Nanobody design against a bacterial thioredoxin family protein

The target is a bacterial thioredoxin family protein: MPPTVELLLWSGCPSHERAREQLAGVMAELGLDPASVTERAVESDEEAGRLGFVGSPTVLVDGRDAVDSAGAPAALTCRLYRRRDGSPSPLPDTEDLREALARAIDSEGDSQ

The starting nanobody, numbered sequentially rather than by an antibody scheme: DVQLVESGGGLVQAGGSLRLSCAASGFTISDYSTYWGRQAPGKGREWVSGIFASGDTKYYADSVKGRFTISRDNAKNTLYLQMNNLKPEDTALYYCARGNEGSGLLAYWGQGTQVTVSS

Predicted complex (target, then binder):
């Protein structure tokens, strides 16, 4: 059973198309259909709090943040990621995203 | 039976162009998201481009953006990949794929068409 993938976005940030393309590419390479992604707009502080949304974009894999937020508070903000080469980015490191999705695929297949 | 059949590959000089076709049968191409991928010798599969069922949304890998264009002809039930300014690193077996209704998986694959770009 493939993982559930959600893309959480806040309209105040400019990286939406880049985030969509990154996620689609990683999913397709893993054999997951990018059309199965649920996009969710997060537009209020109440929603951000309820969802644990720490900034745009956020990718949830089976309801959990694909990239460790290091305890960041929920907020309507643009998220800053650190890539593996140490550079800052508005998008997660592609390999971090790939590993999160791959782990979810593997744990789905571990049960009888 | 769902089938996807690629054609249009061949040998081309660097800087040249090719147009690949993916003929779909057993389903209506405008009802599904469809994708192009490629696999170079000794490497894993690489995603190239996709188009959503509506046709309004098209996606490209960074390595091909600005050079490749995905499109389709609904009357011919065919997906296309226009490849311009080809580079030796574009050499690969190119294949198309479709998802399987609600499964979340890419379940239908073509056999592929070879593209070879000479320097």

Every structure and outcome here is a computed prediction, and none has been confirmed by experiment.

1. Problem: True or false: S103T, in the nanobody's CDR3 loop, makes it a weaker binder. Solution: False; predicted binding barely shifts. Serine only grazes the target's P2, and threonine does the same despite its extra methyl group. The starting design remains the baseline, the best design so far and the one on which the next trial is built.

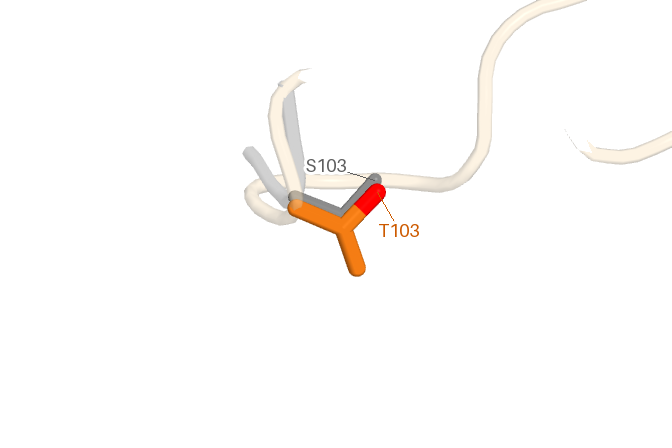
Binder mutation S103T, with the old side chain gray and the new one orange; target residues are blue in close-ups, though none is near enough to appear here. The close-ups each come from a single predicted structure, whose polar contacts are dashed; some don't hold up in repeat predictions, and the text doesn't count them.

2. Problem: Would G99K, in CDR3, be a step backward? Solution: Yes, predicted binding worsens sharply. G99 makes only faint contact with the target's D33, and with lysine there the nanobody has no reliable placement on the target. Glycine has no side chain, so a plausible inference is that this spot lacks room for a long one. G99 stays.

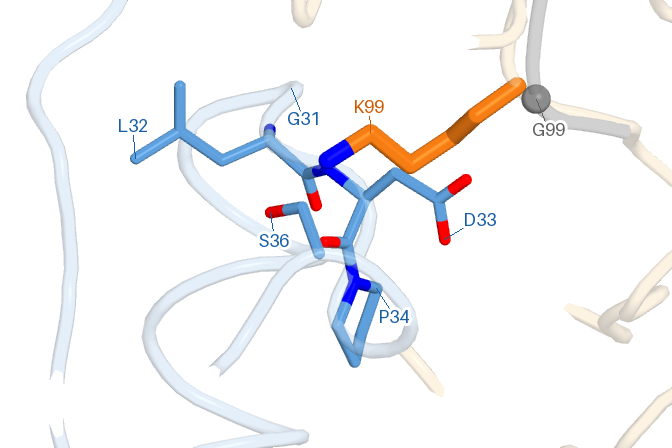
G99K laid onto the baseline pose, near target residues G31, L32, D33, P34 and S36.

3. Problem: What does Y35H, in CDR1, do to affinity for the target? Solution: It raises the predicted affinity. Tyrosine rests against the target's P34 and hydrogen-bonds to its D33 and the backbone of its A35. The smaller histidine keeps only the P34 contact, but hydrogen bonds appear elsewhere, from binder S33 to target D33 and from the backbone of binder Y60 to target E21. These may outweigh the local losses in this setting. Y35H enters the baseline.

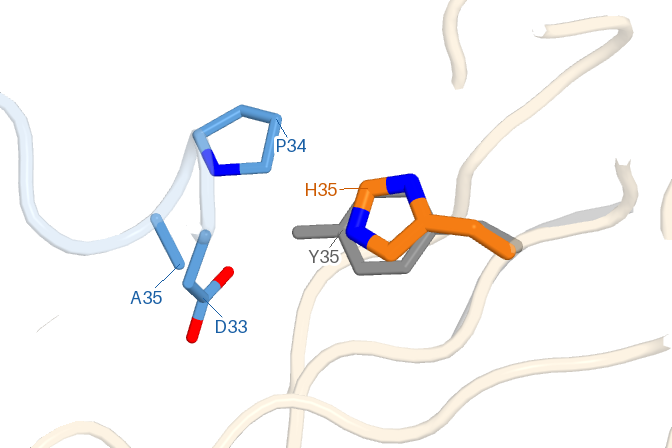
Y35H beside the target's D33, P34 and A35.

4. Problem: Would you keep the CDR3 variant L105I or drop it? Solution: Either way; modelled binding hardly moves. Leucine and isoleucine are hydrophobic side chains of equal size, and both lie against the target's P2, which seems indifferent to where they branch. The baseline retains L105.

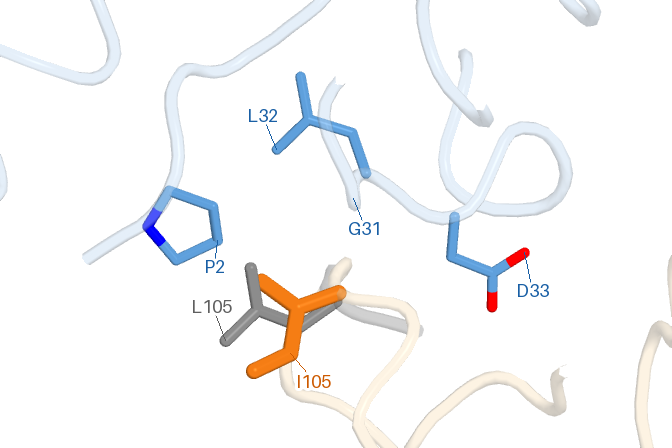
L105I with the target's P2, G31, L32 and D33.

5. Problem: What verdict describes the binding consequence of G104R, in CDR3? Solution: Improvement, as predicted. Glycine offers just a backbone-to-backbone hydrogen bond with the target's D33. Arginine preserves it, adds hydrogen bonds to the backbone of target P2 and P3, and leans on target P2 and S36. Its length and hydrogen-bond donors probably suit the exposed carbonyls near the target's N-terminus. The baseline now carries H35 and R104.

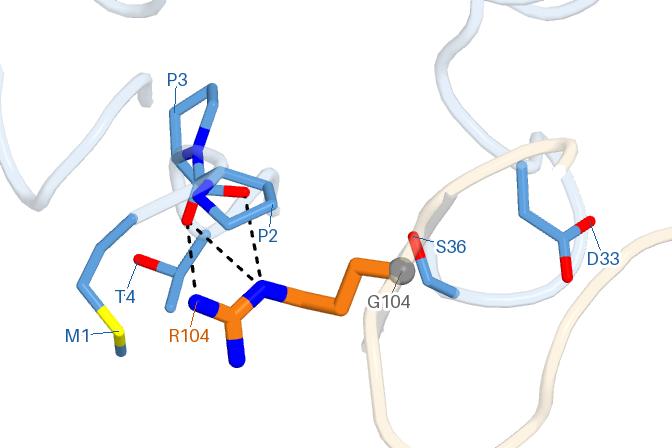
G104R among the target's M1, P2, P3, T4, D33 and S36.

6. Problem: True or false: H35Y in CDR1, together with N100D and E101T in CDR3, weakens binding. Solution: True, the predicted binding is far weaker. In the baseline, H35 sits against target P34, N100 brushes target D33, and E101 has no consistent partner. The variant cannot be positioned with confidence, so there are no new contacts to inspect, and no single mutation can be blamed. All three are discarded.

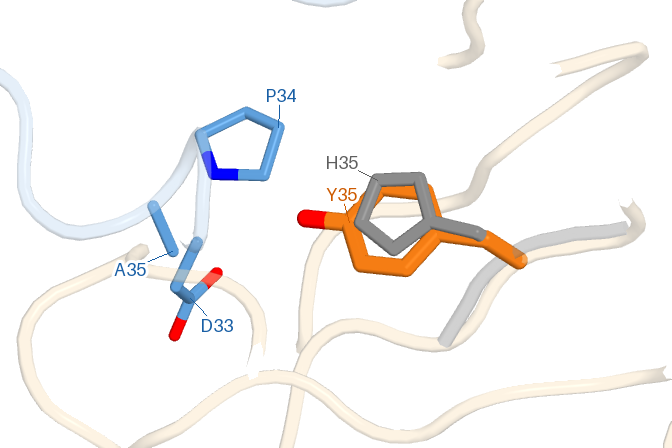
H35Y laid onto the baseline pose, by the target's D33, P34 and A35.

7. Problem: Would S103T be a step backward now that its neighbour is R104? Solution: No, in the prediction it is more like standing still. Both serine and threonine again skim the target's P2, so the arginine next door gives this position no evident new role. The baseline is unchanged.

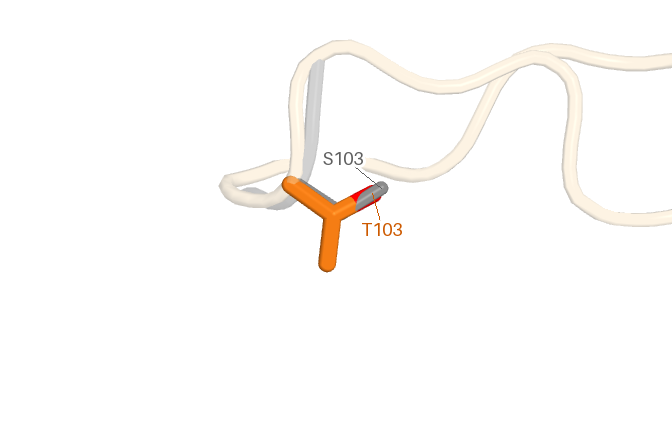
S103T, with no target residue close enough to be drawn.

8. Problem: What does F52K, in CDR2, do to affinity? Solution: It lowers the computed affinity. Phenylalanine covers the target's P34 and A35, whereas lysine scarcely reaches A35. This small nonpolar patch probably suits a flat ring better than a flexible, charged chain. Binder K65 gains a salt bridge with target E17, and binder R104 gains contact with target P3, but these apparently do not compensate. F52 stays.

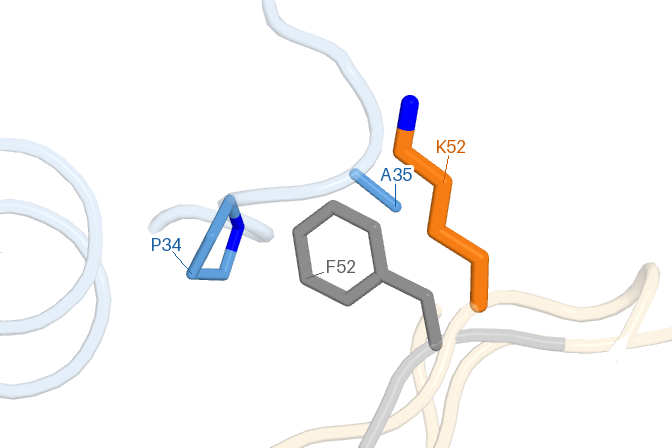
F52K next to the target's P34 and A35.

9. Problem: Would you keep or drop a variant combining F52Y in CDR2 with S103G and L106W in CDR3? Solution: Drop it; predicted binding suffers badly. In the baseline, F52 covers target P34 and A35, and S103 is peripheral. L106 nestles among target A28, G31, L32 and D33, with a backbone hydrogen bond to G31. No dependable complex emerges for the variant. Tryptophan may be too bulky for the leucine's niche, although this trial cannot separate the three mutations.

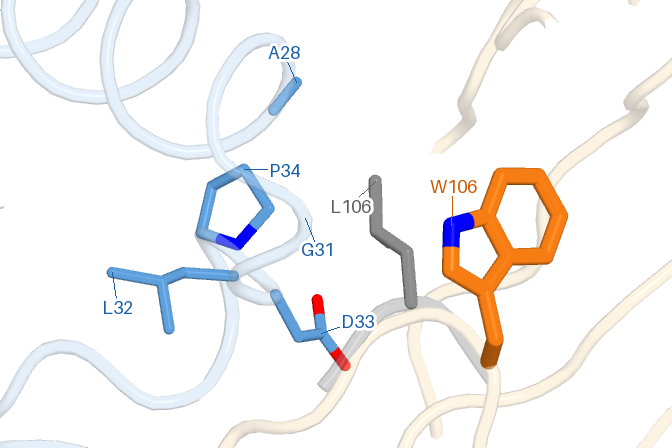
L106W with the target's A28, G31, L32, D33 and P34.

10. Problem: What is the binding consequence of N100D alone? Solution: None, as far as the prediction can tell. Asparagine's light touch on target D33 becomes a backbone hydrogen bond, with no clear benefit, and the baseline keeps N100. The decline in trial 6 therefore seems to involve the other mutations or their combination.

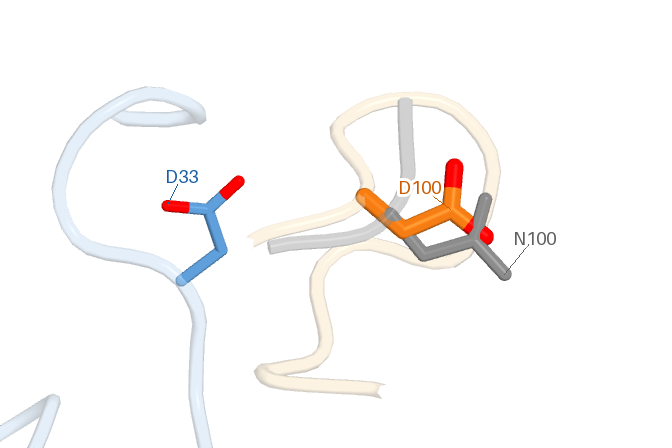
N100D beside the target's D33.

11. Problem: True or false: H35Y in CDR1, with S103T and A107D in CDR3, makes a weaker binder. Solution: False, it is predicted to become a stronger one. Y35 keeps the contact with target P34 and recovers its hydrogen bonds to target D33 and the A35 backbone. T103 still only grazes target P2, and neither residue at binder position 107 has a lasting target contact. Elsewhere, binder N100 and E101 gain backbone hydrogen bonds to target D33, and E101 settles against target A35. CDR3 may be better seated, but no one mutation earns the credit. Read with trial 3, this suggests that the better ring at position 35 depends on its surroundings. All three mutations join R104 in the baseline.

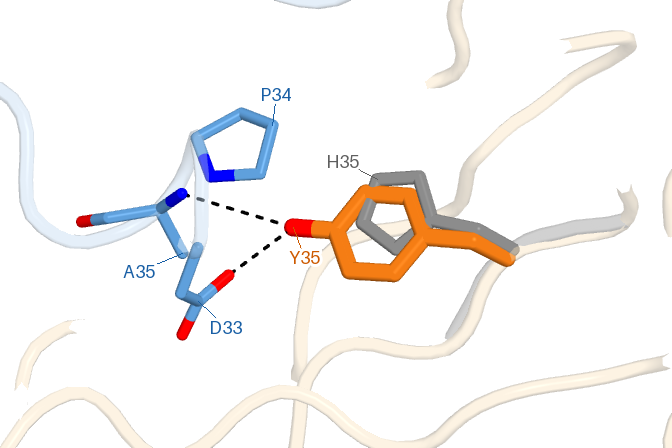
H35Y with the target's D33, P34 and A35.

12. Problem: Would Y35V in CDR1, with G99N and T103I in CDR3, be a step backward? Solution: Yes, a long one for predicted binding, and the nanobody's placement becomes uncertain. Valine cannot supply tyrosine's hydrogen bonds to target D33 and A35, asparagine adds bulk where glycine lies near D33, and isoleucine replaces a threonine that hardly meets the target. The first two are plausible causes, though neither is isolated. The baseline stands.

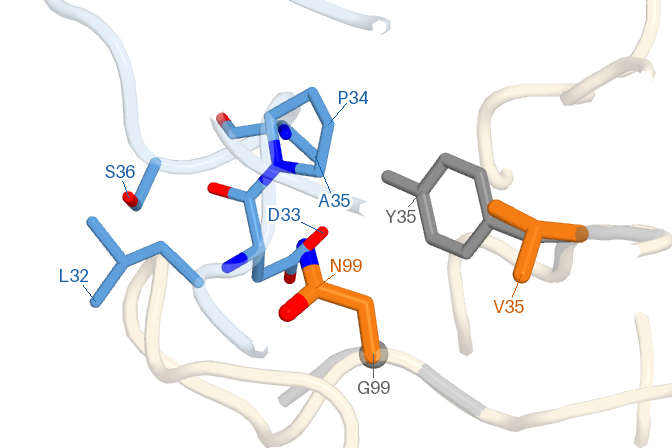
Y35V and G99N laid onto the baseline pose, along target residues L32 to S36.

13. Problem: What do Y59V in CDR2 and E101D and L106F in CDR3 together do to affinity? Solution: They greatly lower the expected affinity. Baseline Y59 lies along R20, E21 and A24 of a target helix, E101 meets target D33 and A35, and L106 fills the niche by target A28 and L32. The variant has no trustworthy binding mode. With three contacting side chains reshaped at once, any could be responsible, and none is kept.

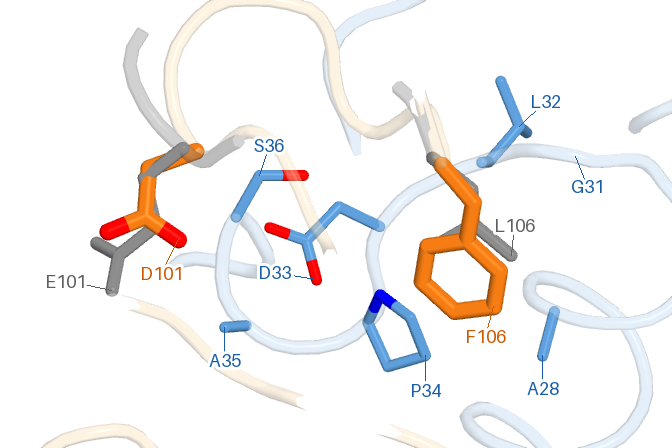
L106F and E101D laid onto the baseline pose, with target residues A28 and G31 to S36.

14. Problem: Would you keep or drop Y35T in CDR1 combined with G99Y and R104V in CDR3? Solution: Drop it; modelled binding suffers severely, and no clear docking arrangement remains. Threonine is probably too short to reproduce Y35's bonds to target D33 and A35. Valine cannot make R104's side-chain bonds to target P2 and P3, and tyrosine may crowd position 99 near target D33. How the loss divides among them is unknown.

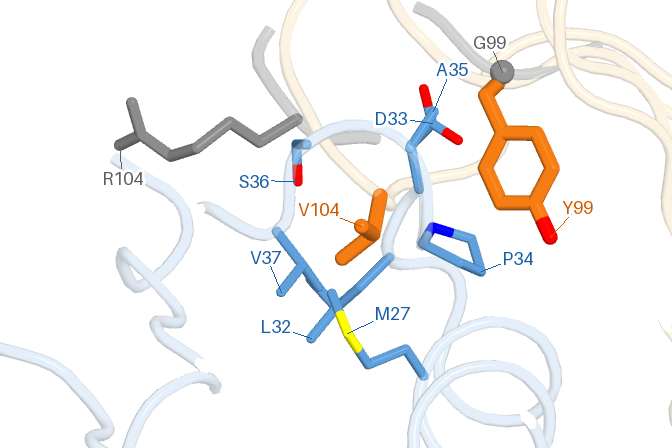
R104V and G99Y laid onto the baseline pose, with target residues M27 and L32 to V37.

15. Problem: Which verdict sums up the binding consequence of L106S, in CDR3? Solution: Decline, and the predicted fall is steep. Leucine fits against target A28, G31, L32 and D33, where a helix gives way to a loop. With serine, the complex is no longer modelled convincingly. Serine could in principle still form the backbone bond to target G31, so the likely loss is leucine's hydrophobic bulk. L106 stays.

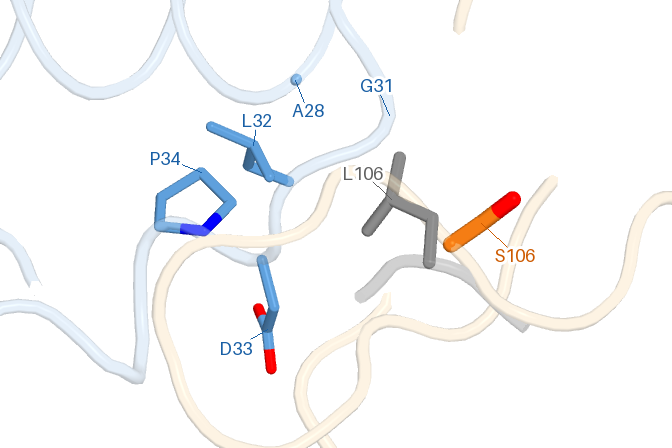
L106S laid onto the baseline pose, by the target's A28, G31, L32, D33 and P34.

16. Problem: True or false: the CDR3 mutations G99R, R104L and L105M together weaken binding. Solution: True, predicted binding becomes much weaker, with no settled position on the target. Leucine lacks R104's donors for the backbone of target P2 and P3, while methionine replaces a leucine resting on P2. Every variant so far that replaces G99 fares badly, which fits crowding there, though only trial 2 tests that position alone. The baseline is retained.

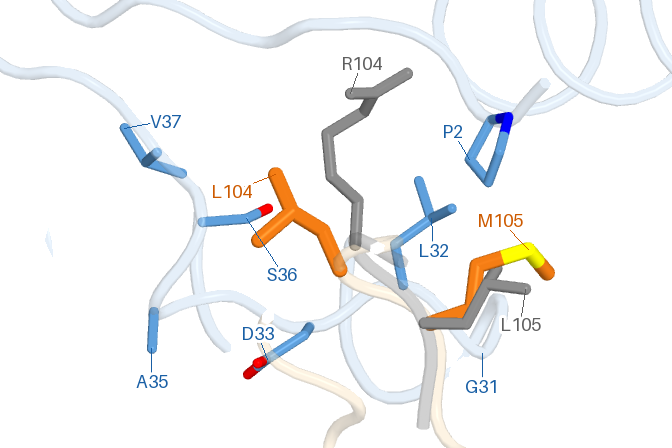
R104L and L105M laid onto the baseline pose, with target residues including P2, D33 and S36.

17. Problem: Would E101D by itself be a step backward? Solution: Yes, computed binding worsens greatly. E101 makes a backbone hydrogen bond to target D33 and rests on target A35. With aspartate the nanobody shifts, D101 forms a salt bridge with target R82, and binder Y60 loses its backbone bond to target E21. The charge is unchanged, so side-chain length or loop shape probably matters. This mutation could by itself account for trial 13. E101 stays.

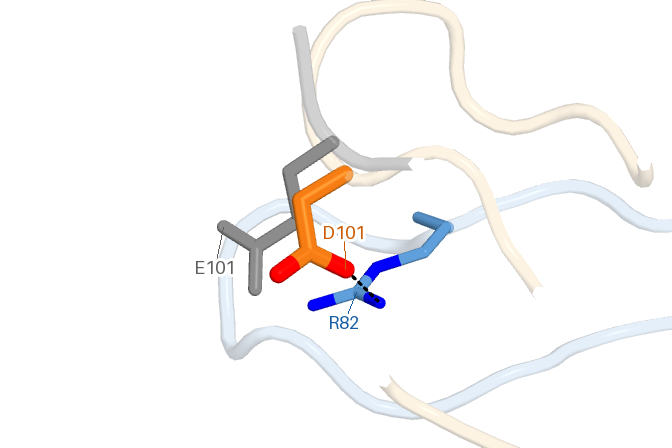
E101D near the target's R82, with the baseline binder laid onto the variant's pose.

18. Problem: What does Y59D, in CDR2, do to affinity? Solution: It lowers the predicted affinity by a wide margin. Tyrosine lies along target R20, E21 and A24. Aspartate instead pairs with target R83 and touches target P88 as the nanobody moves. Binder S33 loses its hydrogen bond to target D33, and binder W47 loses its backbone bond and packing with target E29. A short acid probably covers the helix poorly and may be repelled by target E21. Y59 stays.

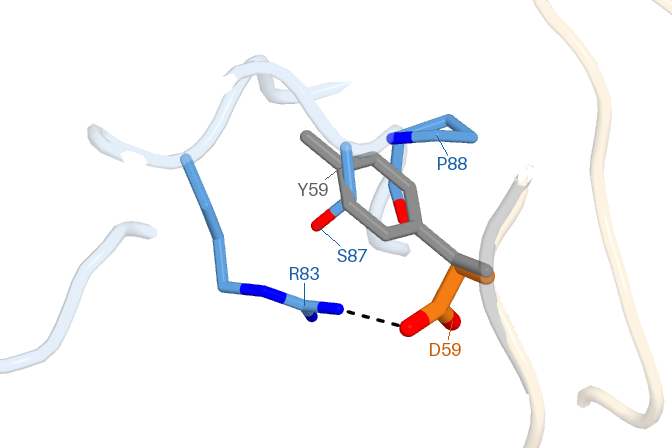
Y59D near the target's R83, S87 and P88, with the baseline binder laid onto the variant's pose.

19. Problem: Would you keep the Y59F variant or drop it? Solution: Either way; predicted binding is about the same. Phenylalanine covers target R20, E21 and A24 as tyrosine does, and losing binder Y60's backbone bond to target E21 has no clear cost. The ring, more than its hydroxyl, appears to be what counts. The baseline keeps Y59.

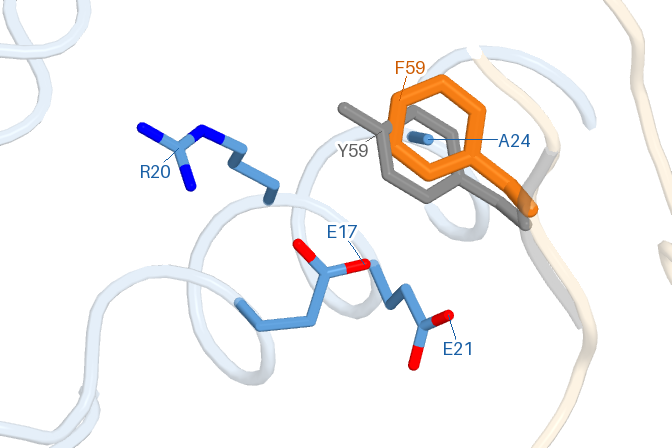
Y59F alongside the target's E17, R20, E21 and A24.

The best design overall comes from trial 11 and is predicted to bind far better than the start, with a confidently modelled interface. It carries S103T, G104R and A107D, with position 35 back at tyrosine: DVQLVESGGGLVQAGGSLRLSCAASGFTISDYSTYWGRQAPGKGREWVSGIFASGDTKYYADSVKGRFTISRDNAKNTLYLQMNNLKPEDTALYYCARGNEGTRLLDYWGQGTQVTVSS

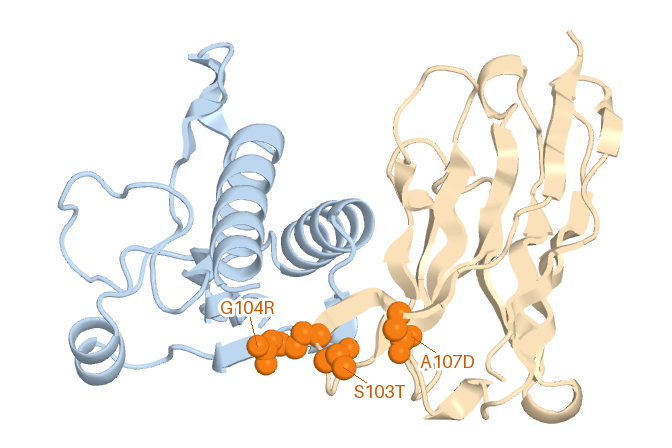
The final complex, with the target pale blue, the binder pale orange and the side chains that differ from the start as orange spheres.

What, then, does this target want from a binder? The predictions favor a close grip on its loop from G31 to S36. Target D33 is the hub, hydrogen-bonded by binder S33 and Y35 and by the backbone of binder N100, E101 and R104. Around it, they favor leucine at binder position 106, a nonpolar ring at 52, glutamate at 101, and an arginine at 104 that reaches the target's N-terminal backbone. Position 35 takes tyrosine or histidine, depending on context.

Along the target's helix, the predictions favor an aromatic ring at binder position 59, either tyrosine or phenylalanine. Framework W47 lies against target G25, A28 and E29, and framework K65 pairs with target E21, though no trial varies either. Conservative changes at binder positions 100, 103 and 105 make little difference.

The predictions argue against adding bulk at binder G99, shrinking L106 to serine, shortening E101 to aspartate, or trading the rings at 52 and 59 for charged side chains, even when a new salt bridge appears in return.